YfiA is a bacterial ribosome-associated protein of the cold shock response. Its site for this antibody Fv was a mostly helical surface, bordered by loop and strand residues. The structures and binding effects described here were inferred by computation, and none was observed experimentally.

Target sequence: MLKITSKQLEVTAPIRERIESRFEKLSRHDVQLINPHVIITEEKPGFKIEASVGIPNGELFAQAKHDNLYAAITAMGQKLEKQLNRLTHKPEAQRFASIDHSEEAINVEEDYEEEDAA

Starting Fv: VH: QVQLVQSGAEVKKPGSSVKVSCKASGYTFTTFSISWVRQAPGQGLEYLGYINTLFGTTNYNDKFKGRVTITADKSTSTAYMELSSLRSEDTAVYYCARDGGSQSPDGLDVWGQGTMVTVSS VL: DVVMTQSPLSLPVTLGQPASISCRSSQSLLDLDGKDYLYWFQQRPGQSPRRLIYKVSNRSSGVPDRFSGSGSGTDFTLKISRVEAEDVGVYYCMQGLLLPYTFGQGTKLEIK

This is the structural model for those sequences.
């Protein structure tokens, strides 16, 4: 069950849908996702989003910061996807780089629907 | 081609429960949420809640708190809405509708045919 | 809950003439992505609702171009440029920003 936690921001239905869409993309890797959890923090300026999710032989973690929350969600999803891709291409390996404290900005003008088609 | 087909009409006594099914076809079930909406005779539309069909996450309208349970079965591409402790004011047509997904435009884009639930003694 | 208020609630229209339905929300429907989450549905007599317009102005597939939506923030409008007999029914606005989603009271469109 995906949990979304936010202390300062009301999580609108579209925000929830974007987060769920990122985890839907992860589910395409045929690996069980265990207790996915997203934490949203408003940092004035901007937002930090942190995500953790268990897998049978490990855990994935990503964080992203951006002035636009939707861009932060995209960046977080991409980082989790990269980690999971590396796991699914290596037999029985689950070593992932999990976290850093500095994130690249993601341009918010991108069409979200095209990212889902992959 | 995309269809939501609901179970047939129900007649129920006050205090009982009803479970309405909504079978999806023509798309990948887990790529869209399913929402439930009802309409009392001669009245407007009232939102009950939704389920994320992949993760099982639900959200319920607090007006129905404790009486509504929404579930989904991925293996049969079917969503369910159960309303318990039925009252006469729960008499309505209950609709399922496909909601928010990454594959098509947002919001209740495809609706089931509706299931009439009549609550009478 | 976000209150959605439609006007008029009854709309008799002469065939071939334009129609306009107003919808107002008790708070802004604008999200952080710069989009307003306002939707329009049509319910013909005896049928399920059908989505006409999503996110203010985007027509759903199969909806004739005589239907258009506009507005922002808290004030939204559905227009039918030339009413046809098949347009008879009840029209609902809905906000899709905050759960629970909420609908306007409905506007019954009739040919007079």
């Amino acid at each position: 069950m995906l949990k979304i936690t936010s202390k300062q921001l009301e999580v609108t239905a579209p925000i929830r849908e974007r987060i769920e869409s990122r985890f839907e993309k992860l589910s395409r890797h045929d690996v069980q996702l265990i207790n996915p959890h997203v934490i949203i923090t408003e940092e004035k300026p901007g937002f930090k989003i942190e995500a953790s999710v268990g897998i049978p032989n490990g855990e994935l973690f990503a964080q992203a910061k951006h002035d636009n929350l939707y861009a932060a969600i995209t960046a977080m999803g991409q980082k989790l996807e990269k980690q999971l891709n590396r796991l699914t291409h290596k037999p029985e390996a689950q070593r992932f780089a999990s976290i850093d404290h500095s994130e690249e900005a993601i341009n918010v003008e991108e069409d979200y629907e095209e990212e889902d088609a992959a | 081609q995309v269809q939501l087909v609901q179970s047939g009409a129900e007649v129920k006594k006050p205090g009982s429960s009803v479970k309405v099914s909504c079978k999806a076809s023509g798309y990948t079930f887990t790529t869209f949420s399913i929402s439930w909406v009802r309409q009392a005779p001669g009245q407007g539309l009232e939102y009950l809640g939704y389920i994320n069909t992949l993760f099982g996450t639900t959200n319920y309208n607090d007006k129905f708190k404790g009486r509504v349970t929404i579930t989904a079965d991925k293996s049969t591409s079917t969503a369910y809405m159960e309303l318990s402790s039925l009252r006469s004011e729960d008499t309505a047509v209950y609709y399922c509708a496909r909601d928010g997904g990454s594959q098509s435009p947002d919001g209740l884009d495809v609706w089931g045919q509706g299931t009439m639930v009549t609550v009478s003694s | 809950d976000v209150v959605m208020t439609q006007s008029p609630l009854s709309l008799p229209v002469t065939l071939g003439q334009p129609a306009s339905i107003s919808c107002r929300s008790s708070q802004s429907l604008l999200d952080l992505d710069g989009k307003d989450y306002l939707y329009w549905f049509q319910q013909r007599p005896g049928q399920s609702p059908r989505r006409l317009i999503y996110k203010v102005s985007n027509r759903s597939s199969g909806v004739p171009d005589r239907f258009s939506g506009s507005g922002s923030g808290t004030d939204f409008t559905l227009k039918i440029s030339r009413v046809e007999a098949e347009d008879v029914g009840v029209y609902y606005c809905m906000q899709g920003l905050l759960l629970p989603y909420t609908f306007g009271q409905g506007t019954k469109l009739e040919i007079k």

Numbering runs sequentially along each chain. Binder residues are marked VH or VL, and unmarked residues belong to YfiA. In the starting model, VH faced the helix from R16 to S27, while VL covered E10, T12 to P14, and a hydrophobic patch of F47, L69 and Y70. This design served as the first lead.

## VH T31G

VH T31, in CDR-H1, only grazed E24. The binder bearing VH T31G was predicted to stick to the target about as well as the current lead, which was kept. Glycine made no lasting contact, while VH S102 settled against E24. The threonine side chain probably contributed little.

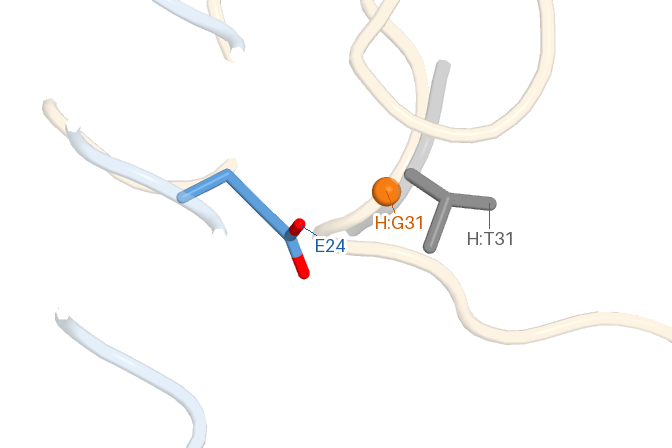
VH T31G near E24, with the old side chain in gray, the new one in orange and target residues in blue. Dashes in these pictures mark polar contacts in a single prediction; the text follows the consensus of the predictions, so the two can differ.

## VH S102N

VH S102, in CDR-H3, rested against S21 and hydrogen-bonded to E24. The VH S102N form was modelled to grip the target about as tightly, leaving the lead unchanged. Asparagine kept both interactions, so either small polar side chain seemed to serve.

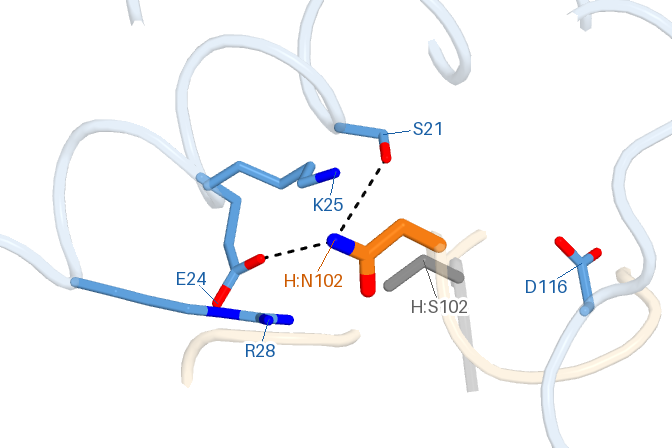
VH S102N with target residues S21, E24, K25 and R28.

## VH L54Y/VL D31Y/VL D33I

VH L54, in CDR-H2, lay against E24 and S27. In CDR-L1, VL D31 hydrogen-bonded to T12 and Y70, and VL D33 touched Y70. Relative to the current lead, these substitutions made a far poorer predicted binder and were dropped. The mutant could not be placed reliably on YfiA. Added bulk or lost hydrogen bonds might have been responsible, but no substitution could be singled out.

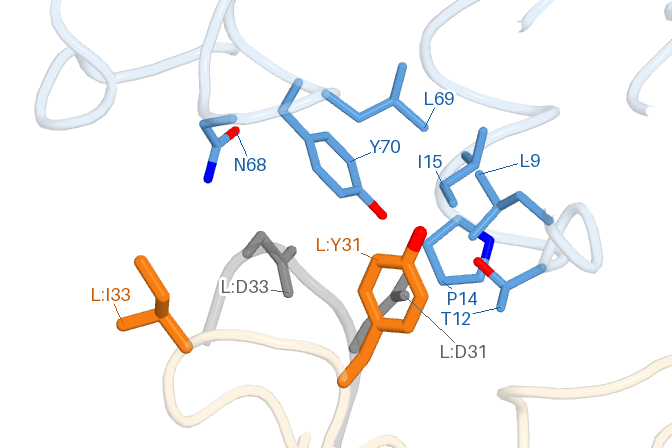
VL D31Y/VL D33I laid onto the earlier design's pose, near T12, P14 and Y70.

## VH G101H/VH Q103Y/VL Y101F

In CDR-H3, VH G101 had no stable contact and VH Q103 brushed R28, while VL Y101 in CDR-L3 sat against A13. This mutant was expected to bind more tightly than the current lead, and replaced it. VH H101 now leaned on E20, VH Y103 skimmed K25, R28 and E115, and VL F101 stayed on A13. Histidine may have filled empty space, and phenylalanine may have suited the nonpolar alanine, but their effects were not separated.

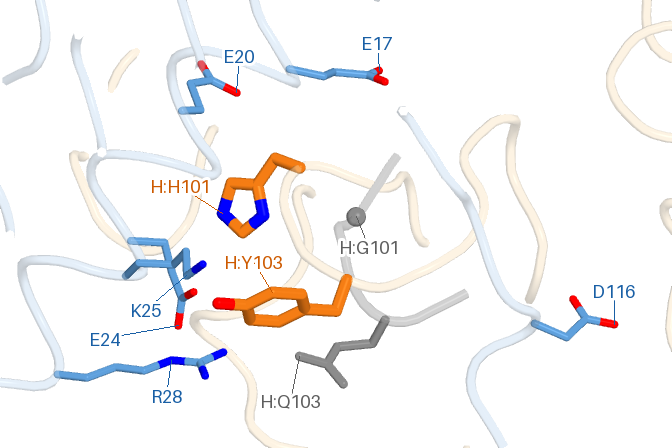
VH G101H/VH Q103Y with target residues E17, E20, K25 and R28.

## VL Y54R

VL Y54, a framework residue, had no persistent contact with YfiA. The binder bearing VL Y54R was computed to stick about as well as the current lead, which stayed. Arginine likewise found no steady partner, which probably explained why its charge mattered little.

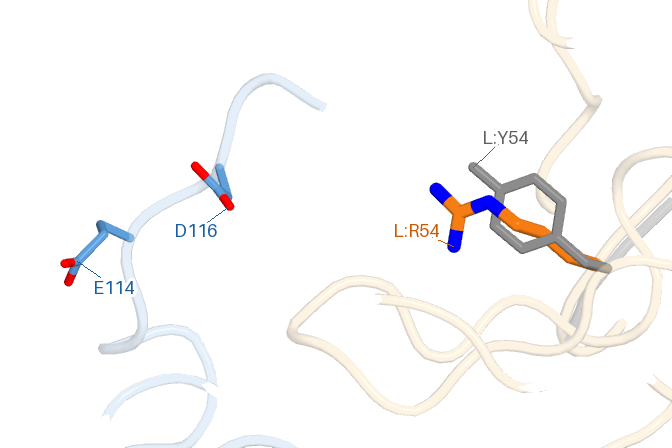
VL Y54R with target residues E114 and D116.

## VH T31R

In the current lead, VH T31 lay against E24. The VH T31R form was predicted to grip the target more tightly and was carried forward. Arginine extended along E24 and R28 and formed a salt bridge with E24. That attraction apparently outweighed the nearby positive charge of R28. Since glycine had been neutral here, the gain more likely came from adding arginine than from removing threonine.

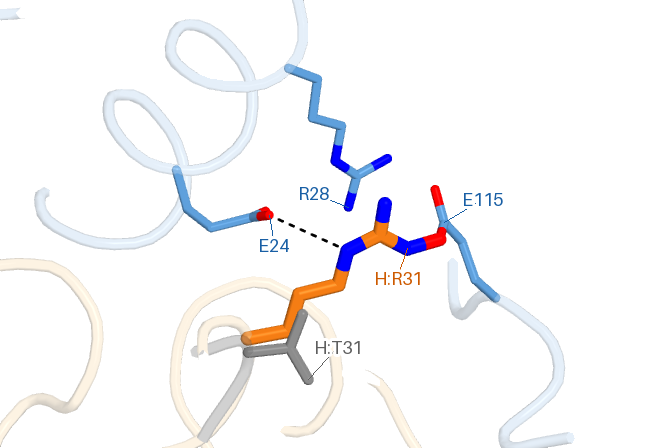
VH T31R with target residues E24, R28 and E115.

## VH Y50L

VH Y50, in CDR-H2, had hydrogen-bonded to R16 at the start, but only skimmed R16 and E20 in the current lead. Relative to that lead, VH Y50L made a far poorer predicted binder and was discarded. No dependable binding orientation emerged. The light contacts did not explain so large a loss, although the aromatic ring may have supported the surrounding loops.

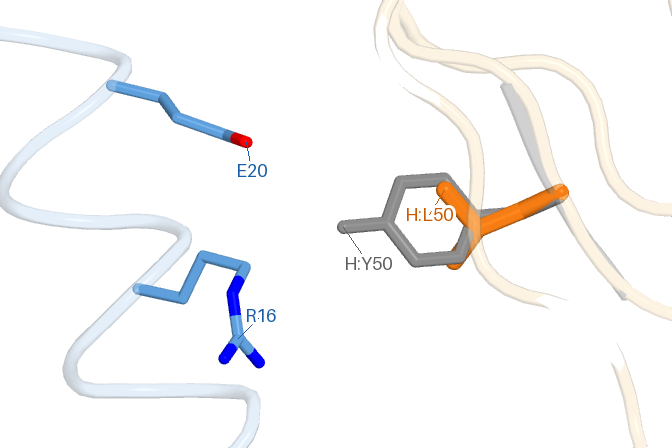
VH Y50L laid onto the earlier design's pose, near R16 and E20.

## VH D99R/VL D31Q/VL Y37L

VH D99, in CDR-H3, sat near the similarly charged E17. In CDR-L1, VL D31 hydrogen-bonded to T12 and Y70, and VL Y37 rested on P14. The mutant was expected to bind far less tightly than the current lead and was not kept.

VH R99 formed a salt bridge with E17, and VH Y50 and VH L54 gained contacts. VL Q31 and VL L37 both touched P14, but the glutamine lost T12 while keeping the Y70 bond, and VL L32 left F47. Disruption on the VL side may have outweighed the salt bridge, or arginine may itself have fitted poorly.

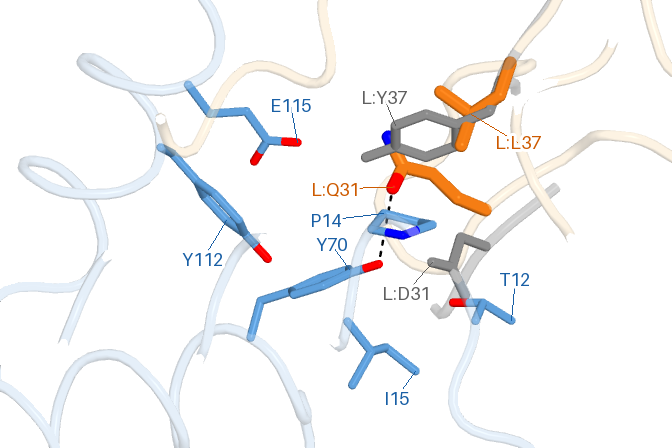
VL D31Q/VL Y37L with target residues T12, P14 and Y70.

## VH Y103Q

In the current lead, VH Y103 hydrogen-bonded to R28 and lay against R28, E113 and E114. The binder bearing VH Y103Q, a return to the starting residue, was predicted to stick better and became the lead. Glutamine merely brushed E114, so the contacts did not explain the gain. The result suggested that the earlier triple mutant owed its advantage to VH G101H, VL Y101F or both.

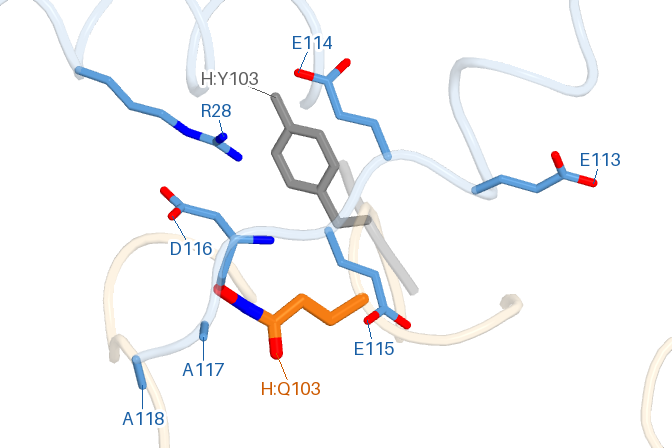
VH Y103Q with target residues R28, E113 and E114.

## VL D31S/VL D33F/VL L97I

VL D31 held T12 and Y70, and VL D33 touched Y70. VL L97, in CDR-L3, sat against T12 and P14 and shared a backbone hydrogen bond with A13. This form was modelled to grip about as tightly as the current lead, which was retained.

However, it docked differently. VL S31 hydrogen-bonded to E24, VL F33 lay against L2, E20, F23 and E24, and VL I97 grazed S27 and R28. The similar outcome therefore did not show that the original arrangement tolerated these substitutions.

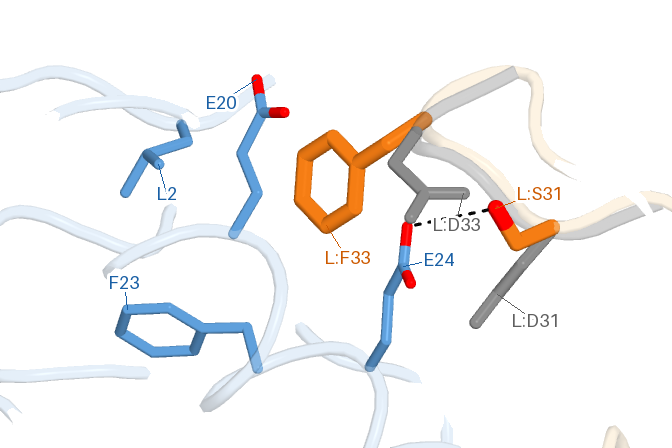
VL D31S/VL D33F near L2, E20, F23 and E24, with the old binder laid onto the new pose.

## VH F55Y/VH T57L/VL L32D

In CDR-H2, VH F55 nestled against L2, F23 and P36, while VH T57 skimmed M1 and L2. VL L32, in CDR-L1, covered F47, L69 and Y70. Relative to the current lead, the combination made a far poorer predicted binder and was set aside. Its position on the target was uncertain. Placing a hydroxyl and a charge against hydrophobic patches was a plausible cause, though the individual costs remained unknown.

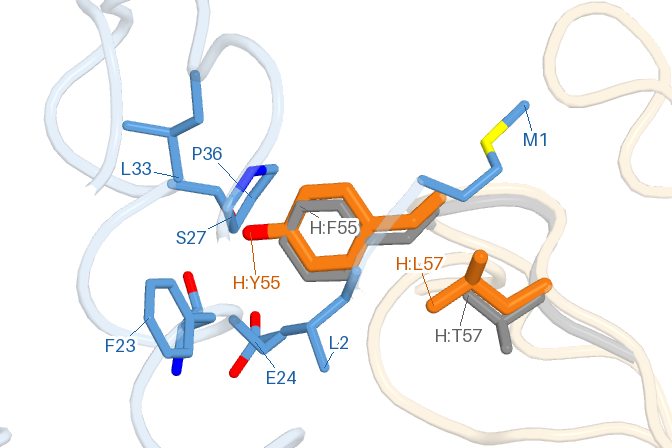
VH F55Y/VH T57L laid onto the earlier design's pose, near M1, L2, F23 and P36.

## VH T53P

VH T53, in CDR-H2, made no sustained target contact. The VH T53P mutant was expected to bind about as well as the current lead and was not adopted. Proline also stayed out of contact, and the loop apparently accommodated its rigid backbone.

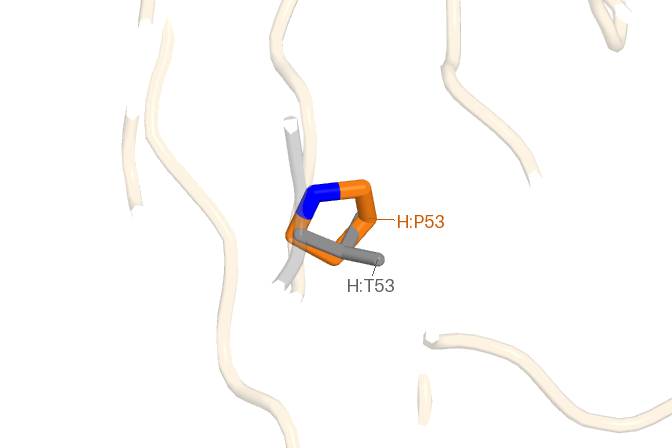
VH T53P, with no target residue close enough to draw.

## VH T30Y/VH Q103N/VL L97V

VH T30, in CDR-H1, grazed E24, and VH Q103 brushed E114. VL L97 touched T12 and P14 and bonded to the A13 backbone. The binder bearing these substitutions was predicted to stick less well than the current lead, which stood.

VH Y30 still grazed E24, and VH N103 skimmed S21, R28 and D111. VL V97 kept T12 and the backbone bond but lost P14, which VL D31 now touched. Valine's shorter reach may have mattered, but it was not tested alone.

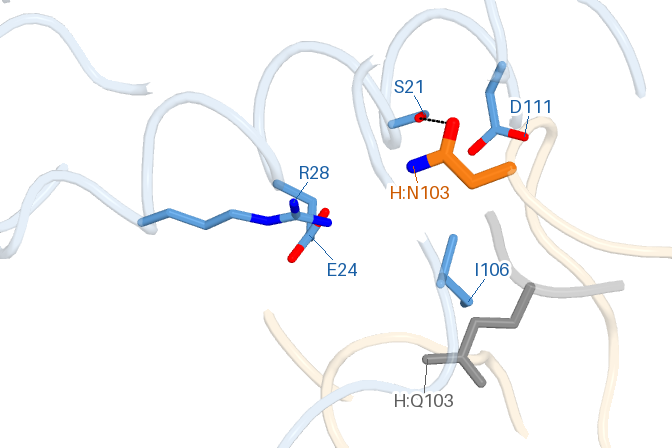
VH Q103N near S21, R28 and D111, with the old binder laid onto the new pose.

## VH Q103K

VH Q103 had only a glancing contact with E114. The VH Q103K form was computed to grip about as tightly, so the lead kept glutamine. Lysine lay along D111 and E113 and made a backbone hydrogen bond with E114, but also approached K25. Repulsion there may have offset attraction to the acidic tail.

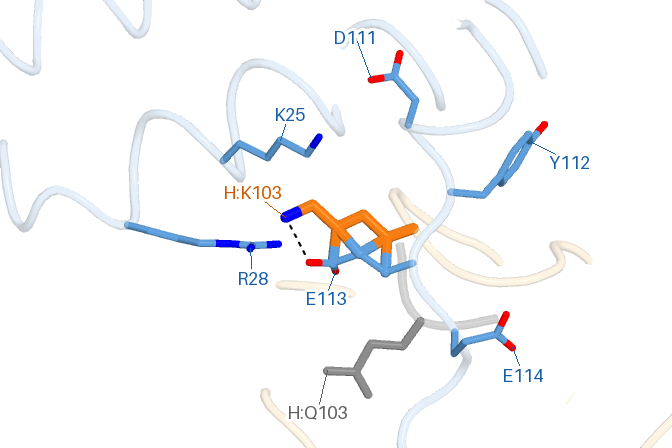
VH Q103K near K25, D111, E113 and E114, with the old binder laid onto the new pose.

## VL L32W

VL L32 occupied the patch formed by F47, L69 and Y70. Relative to the current lead, VL L32W made a poorer predicted binder and was left out. Tryptophan kept those contacts and also reached I15. Its larger ring probably fitted less comfortably despite touching more of the target.

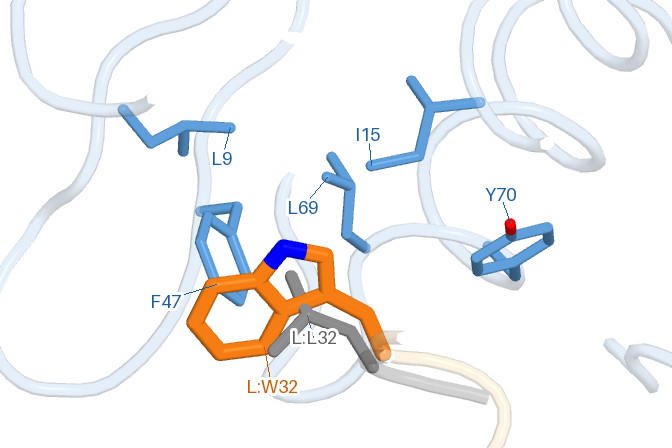
VL L32W with target residues I15, F47, L69 and Y70.

## What the predictions favored

The best design overall was VH T31R/VH G101H/VL Y101F. It had a confidently modelled interface and was predicted to bind far better than the start.

Final Fv: VH: QVQLVQSGAEVKKPGSSVKVSCKASGYTFTRFSISWVRQAPGQGLEYLGYINTLFGTTNYNDKFKGRVTITADKSTSTAYMELSSLRSEDTAVYYCARDGHSQSPDGLDVWGQGTMVTVSS VL: DVVMTQSPLSLPVTLGQPASISCRSSQSLLDLDGKDYLYWFQQRPGQSPRRLIYKVSNRSSGVPDRFSGSGSGTDFTLKISRVEAEDVGVYYCMQGLLLPFTFGQGTKLEIK

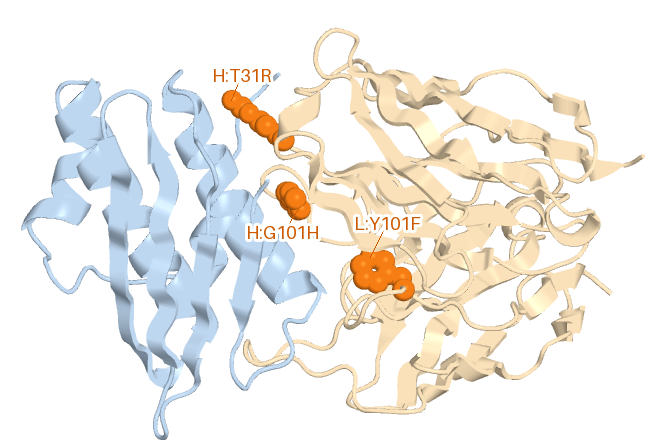
The final complex, with the target pale blue, the binder pale orange and side chains that differ from the start as orange spheres.

Along the helix, the predictions favored a long, positive side chain at VH 31 to pair with E24, and tyrosine over leucine at VH 50. The best design also kept polar VH N52 on E20, VH L54 against E24, and aromatic VH F55 on L2, F23 and P36. Histidine at VH 101 and phenylalanine at VL 101 were favored jointly, with their shares unresolved.

On the VL side, the preferred arrangement placed a medium-sized hydrophobic residue, VL L32, on F47, L69 and Y70. VL D31 hydrogen-bonded to T12 and Y70, while VL Y37 and VL L97 covered P14, although these three were only varied in combinations.

The predictions argued against tryptophan at VL 32 and tyrosine at VH 103, where glutamine or lysine served better. Less directly, they discouraged adding polar groups against the hydrophobic patches, or giving up established VL contacts for a salt bridge elsewhere.